A proline at the head of a helix, just past a phenylalanine and a glycine, is the landmark of this site, which spans two helices and the neighbouring loops. The target is a dinitrogenase iron-molybdenum cofactor biosynthesis domain-containing protein from Thermococci.

Target sequence: MKFIVATVKGGLDDFVNQAFGRTPTFTIVEVDENGNITNVRVVENPGYSQPRGAGVTAAQYCINEGADVVIAGQFGPNSSAVLQAAGMRFVSAPPTMTVREAIEAYLRGELTQAVLAPEGGGRGRGRGRGRGWRGGFV

The starting design is a 63-residue minibinder: QLFAPPSEADYVVVLRRKIGGRNIFRFAYIKTLEDYEELVRLINGRYEPTLIRLPPDPGDPYN

Structure prediction before any mutation:
Amino acid sequence: MKFIVATVKGGLDDFVNQAFGRTPTFTIVEVDENGNITNVRVVENPGYSQPRGAGVTAAQYCINEGADVVIAGQFGPNSSAVLQAAGMRFVSAPPTMTVREAIEAYLRGELTQAVLAPEGGGRGRGRGRGRGWRGGFV
Amino acid sequence: QLFAPPSEADYVVVLRRKIGGRNIFRFAYIKTLEDYEELVRLINGRYEPTLIRLPPDPGDPYN
């Protein structure tokens, strides 16, 4: 199973970055059928330097890398649309978790559905008010 | 030219094809819906296309 986790500096002991699309690095972790980590790589996120479409470029990278699961704090509407179109599983982890902790929490079924950043402007889907975030429906 | 660089595109098309039990993905950056219609003709049913409109604002930190 291959994980891609949004990170700043990278590595198993780095924390999950809040923003997916413009995270400086991805930490790529391979895990065997027993839950043991078998490989760790840190790469620059090609979306980080994009003037436009950072989230699309980041999502494209994760899809082409063959990730099974993508982990970040939050995902933008374009990132989530691209990941969903590819059938990619993506989930949110709090910024208090390390890469290692987030992967372990995922494998135990403890991570929730991805938190989507609200669109600007209107009082639509639960921004600042209302019950819970409605990210699963956008 | 059918395709545009990502910085100039208004749409991205996710193209999915299953070969040998695996999904293969290609990404097309285009400017117009007319370009999308031409892309659909060009792929001739070999890929399943998903059209996504790109936002005009590059400043969104989550995008």

All structures and binding effects described here are computed predictions, not experimental observations.

## Round 1: K18R/N23T

The binder mutations K18R/N23T leave predicted binding essentially unchanged. These conservative swaps fall in its first and second strands. Neither version docks convincingly, so there are no contacts to compare, and the starting sequence remains the working design.

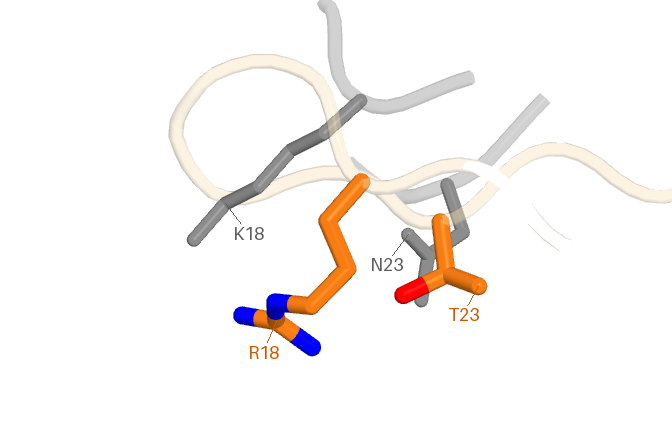
K18R/N23T, with no target residue near enough to draw; close-ups show old side chains in gray, new ones in orange and target residues in blue. In every panel, a dashed line is a polar contact in that particular model; some don't hold up in repeat predictions, and the text doesn't count them.

## Round 2: N63R

N63R scores level with the working design. The binder now has a defined placement, with its C-terminal arginine against target P77, but that brings no clear advantage and the mutation is not kept.

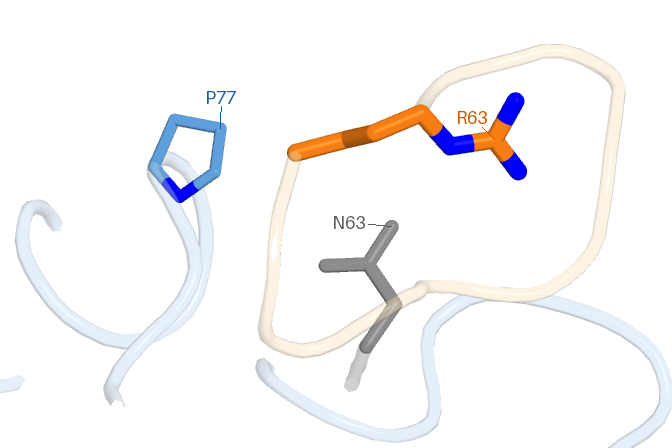
N63R beside target P77, with the old binder superimposed on the new pose.

## Round 3: A9T

A9T is predicted to be tolerated, without benefit. With either residue in this N-terminal loop, the binder has no reliable position on the target, and alanine stays.

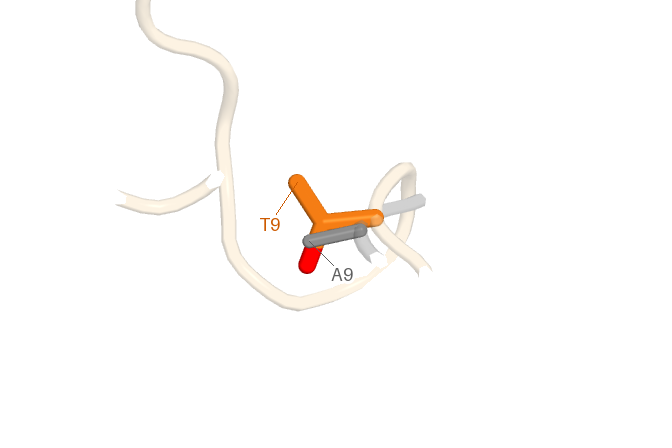
A9T, with no target residue close enough to show.

## Round 4: V12E/P61A

V12E/P61A scores below the working design and is dropped. It puts a charge into the binder's first strand and removes a proline from its tail, but with neither version reliably docked, contacts cannot explain the loss.

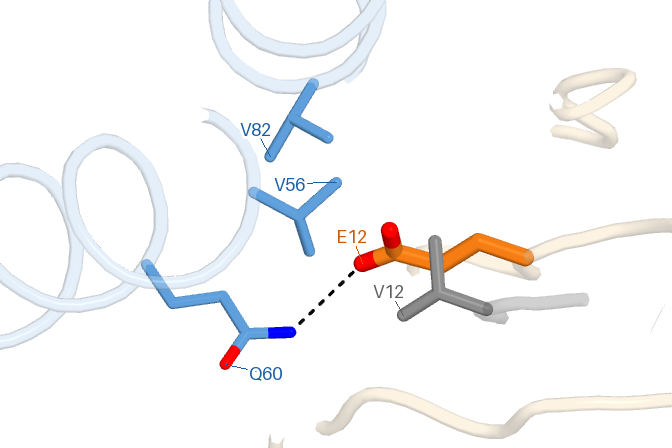
V12E with target V56, Q60 and V82.

## Round 5: I52V/P58D

With I52V/P58D the modelled interface improves, and this becomes the working design. The binder takes up a definite pose, with V52 in its third strand resting against target A81 and V82. Binder D58, in the tail, makes no consistent contact. The smaller valine may let the sheet sit closer to the target helix, although losing the proline could also help the tail settle.

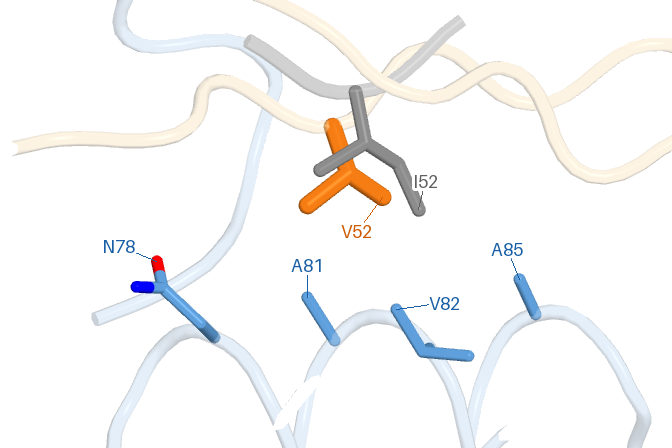
I52V with target N78, A81, V82 and A85.

## Round 6: F27V/D57E

The F27V/D57E variant is predicted to bind more weakly. In the working design, second-strand F27 lies against target Q60 and I63, while tail residue D57 touches target R52 and hydrogen-bonds to the G53 backbone. The variant no longer docks reliably. Valine may be too short to cover the helix, or glutamate too long for the hydrogen bond.

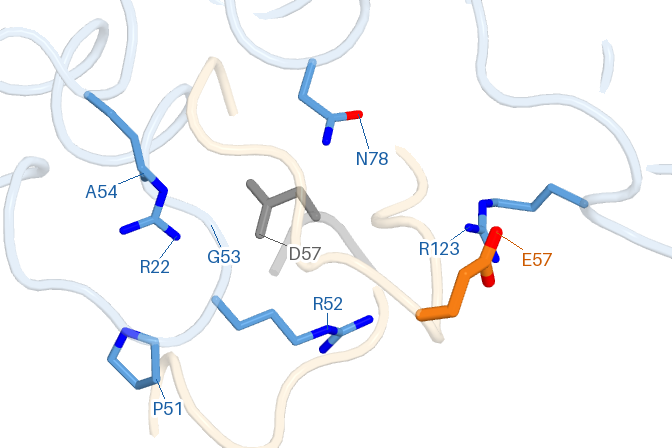
D57E overlaid on the earlier pose, near target R22, R52 and G53.

## Round 7: A9Y/D57Q

The modelled interface deteriorates with A9Y/D57Q. Binder A9 had hydrogen-bonded through its backbone to target R52, the arginine that binder D57 also touches, and the placement is now uncertain. Tyrosine may crowd this corner, while glutamine removes a favourable charge. Since the glutamate variant also suffered, aspartate's length could matter, but neither round isolates it.

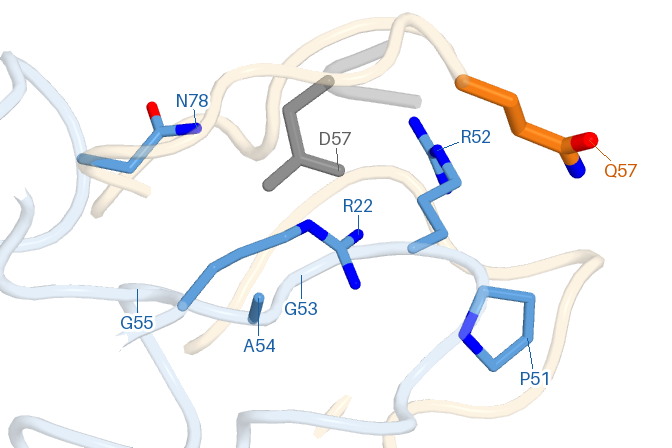
D57Q overlaid on the earlier pose, beside target R22 and the stretch from P51 to G55.

## Round 8: F27D

F27D is predicted to be severely damaging. The ring that covered target Q60 and I63 is gone, and so is the defined pose. This single mutation shows that the position matters, probably because a short carboxylate covers little nonpolar surface and is costly to bury beside isoleucine.

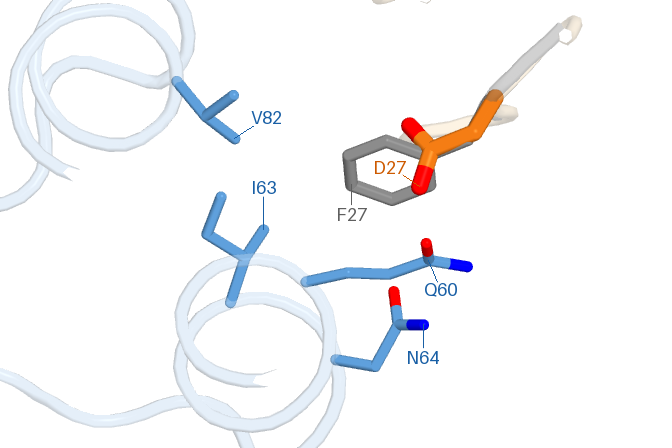
F27D overlaid on the earlier pose, with target Q60, I63, N64 and V82.

## Round 9: V14F/Y62A

V14F/Y62A scores far below the working design. Binder V14, in the first strand, had fitted against target V82 and A85. Binder Y62 had lain among target Q18, A19, Q74 and A117, with a main-chain hydrogen bond to G76. No convincing pose survives. Phenylalanine may overfill one contact while alanine empties the other, and their shares cannot be separated.

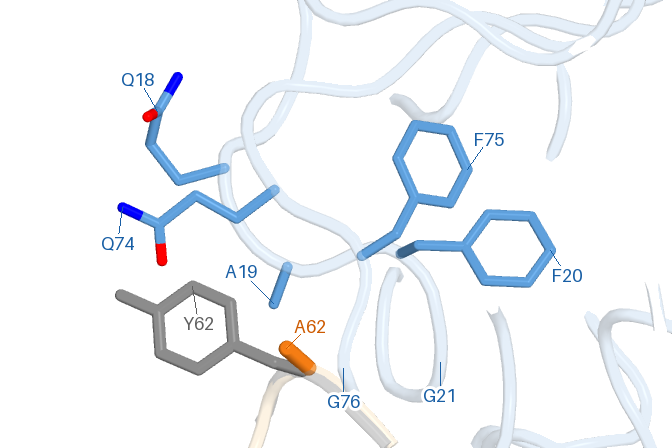
Y62A between target residues Q18 to G21 and Q74 to G76.

## Round 10: D60P/Y62S

Weaker binding is predicted for D60P/Y62S. Binder D60 only grazes target R22 in the working design, so loss of the well-packed Y62 ring is a plausible reason that the docking becomes uncertain. Proline could also bend the tail away from the target loops.

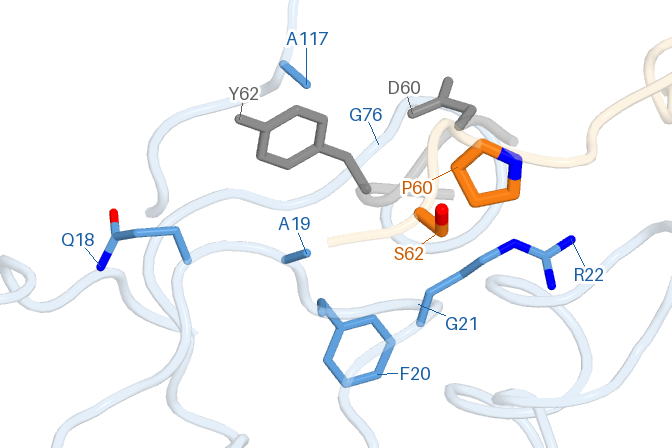
D60P/Y62S overlaid on the earlier pose, near target Q18, A19, R22, G76 and A117.

## Round 11: F27Y

F27Y makes the modelled interface deteriorate. Adding just a hydroxyl to the ring over target Q60 and I63 leaves the binder without a dependable placement. Aromatic character alone seems insufficient, perhaps because the hydroxyl finds neither room nor a hydrogen-bond partner.

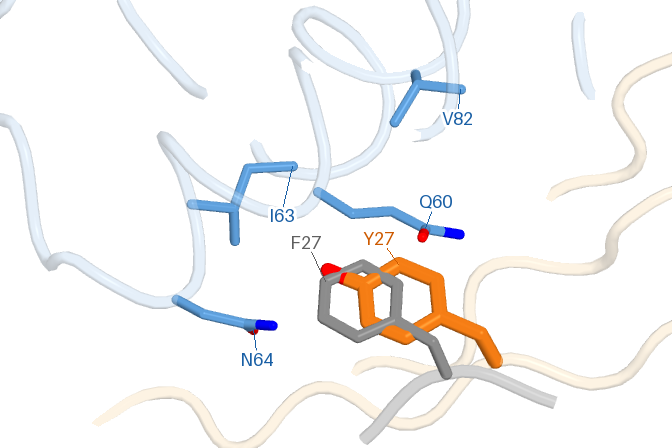
F27Y with target Q60, I63, N64 and V82.

## Round 12: V52D

V52D is predicted to be damaging. Valine had met the nonpolar side chains of target A81 and V82, and with aspartate the binder cannot be placed reliably. The two residues are similar in size, which points to charge against a hydrophobic patch as the likely problem.

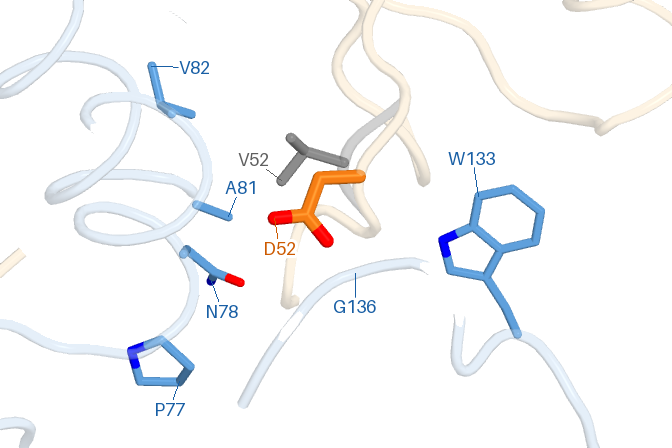
V52D overlaid on the earlier pose, near target P77, N78, A81 and V82.

## Round 13: P6L

The P6L variant is predicted to bind more tightly and becomes the working design. Proline in this loop had no lasting contact, whereas leucine reaches target G53 and V56. Elsewhere, binder V14 gains a contact with target A86, and binder D10 loses its salt bridge to target R52. The added nonpolar packing apparently outweighs that ion pair.

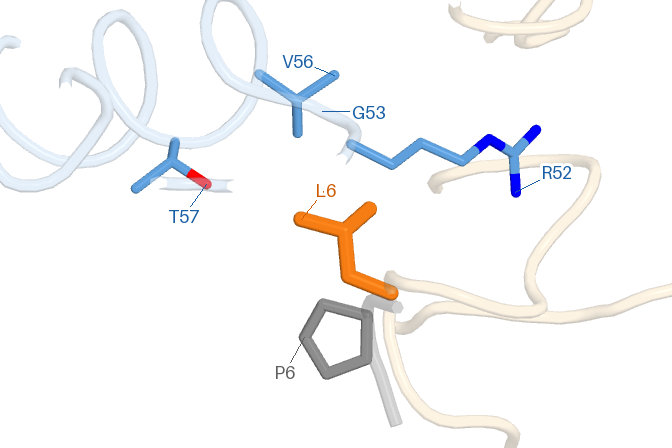
P6L with target R52, G53, V56 and T57.

## Round 14: S7E/F25Y

S7E/F25Y scores below the new working design. Binder loop position 7 keeps its backbone hydrogen bond to target R52. In the second strand, Y25 retains phenylalanine's contacts with target I63 and A86 and adds a hydrogen bond to the A86 backbone. The contacts therefore do not explain the decline, though stripping water from the new polar groups might contribute.

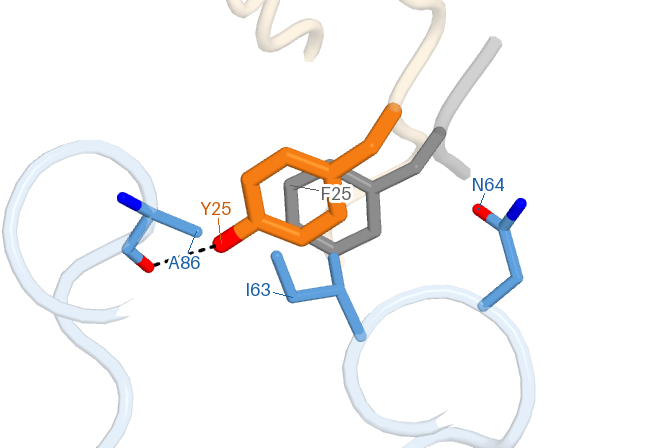
F25Y with target I63, N64 and A86.

## Round 15: L33I

L33I makes no appreciable difference to predicted binding and is not carried forward. Neither side chain engages the target consistently from this position in the binder's helix, which fits the neutral result.

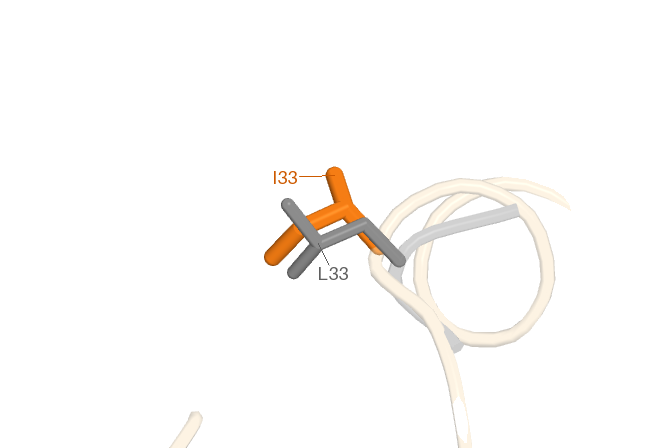
L33I, with no target residue within drawing distance.

## Round 16: P55M/D60S

With P55M/D60S the modelled interface improves greatly, and both mutations join the working design. Binder P55 had rested on target N78; M55 instead lies against target P77 and hydrogen-bonds to N78 through its backbone. Replacing proline frees a backbone NH and relaxes the loop, which may allow that bond.

Binder D60, which by now hydrogen-bonds to the target G121 backbone, gives way to a serine that just brushes target R22. Binder N63 gains a hydrogen bond to the target S79 backbone, while binder S7 loses its bond to target R52. The tail seems to reseat itself, and either mutation could be responsible.

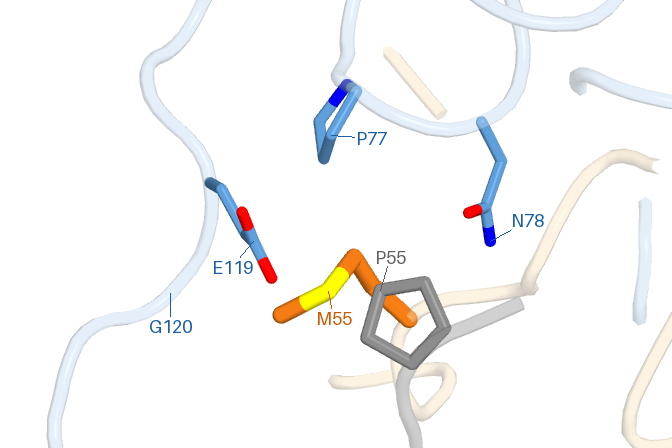
P55M with target P77, N78, E119 and G120, the old binder superimposed on the new pose.

## Round 17: L33V/M55I

L33V/M55I is predicted to be tolerated but no better, so the working design stands. Binder position 33 still makes no regular contact. Binder I55 keeps the contact with target P77 and the backbone bond to N78, and also touches E119. This suggests that a hydrophobic residue with a free backbone NH is enough here.

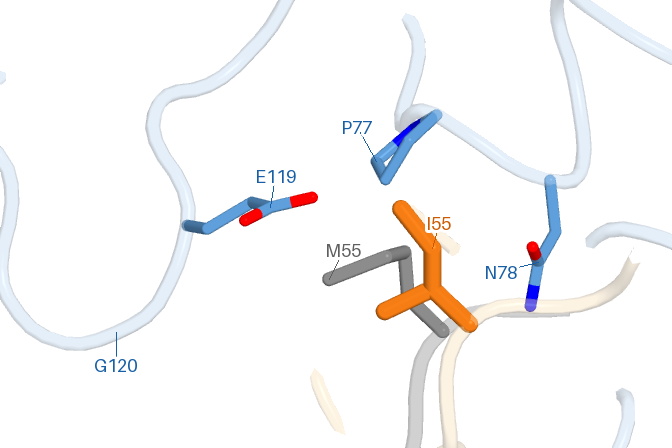
M55I with target P77, N78, E119 and G120.

## Round 18: Y29Q/R53A

The Y29Q/R53A variant is predicted to bind far more weakly. Binder Y29, in the second strand, had both leaned on and hydrogen-bonded to target Q60, whereas third-strand R53 only skimmed target N78. The defined pose is lost. The missing ring is the more obvious suspect, although the arginine may support the binder's own structure.

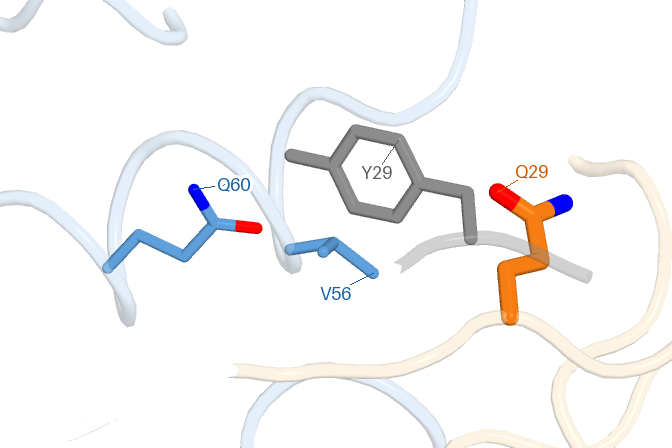
Y29Q overlaid on the earlier pose, with target V56 and Q60.

## What the target wants

The best design is the one from round 16. It carries P6L/I52V/P55M/P58D/D60S, scores far above the start and has a confidently predicted interface.

Final sequence: QLFAPLSEADYVVVLRRKIGGRNIFRFAYIKTLEDYEELVRLINGRYEPTLVRLMPDDGSPYN

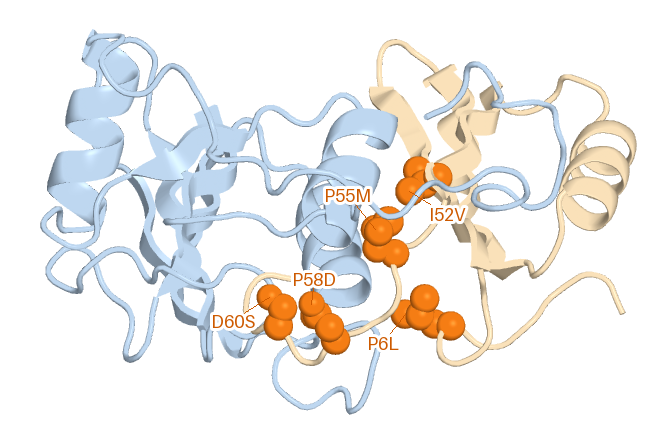
The final complex, with the target in pale blue, the binder in pale orange and side chains that differ from the start as orange spheres.

The predictions favour a largely nonpolar sheet face against the target helices. Compact binder residues V14, T50 and V52 cover target A81, A85 and A86, while binder F25, F27 and Y29 cover target I63 and Q60. A leucine at binder position 6 extends the packing to target V56. Single mutations give the clearest support to L6, F27 and an uncharged residue at 52.

In the binder's tail, the models favour close backbone hydrogen bonding. Methionine or isoleucine at 55 meets target P77 and N78, D57 bonds to target G53, and P61 pairs with the main chain of target G21 and R22. Binder Y62 sets a large ring between the target loops, and N63 bonds to the backbone of target G55, N78 and S79. The side-chain preferences here are less certain, since they rest mostly on paired mutations.

The predictions argue against carboxylates at binder positions 27 and 52 and a hydroxyl on the ring at 27. More tentatively, they disfavour extra bulk at 14, tyrosine at 25, a longer side chain at 57 and removal of the rings at 29 or 62.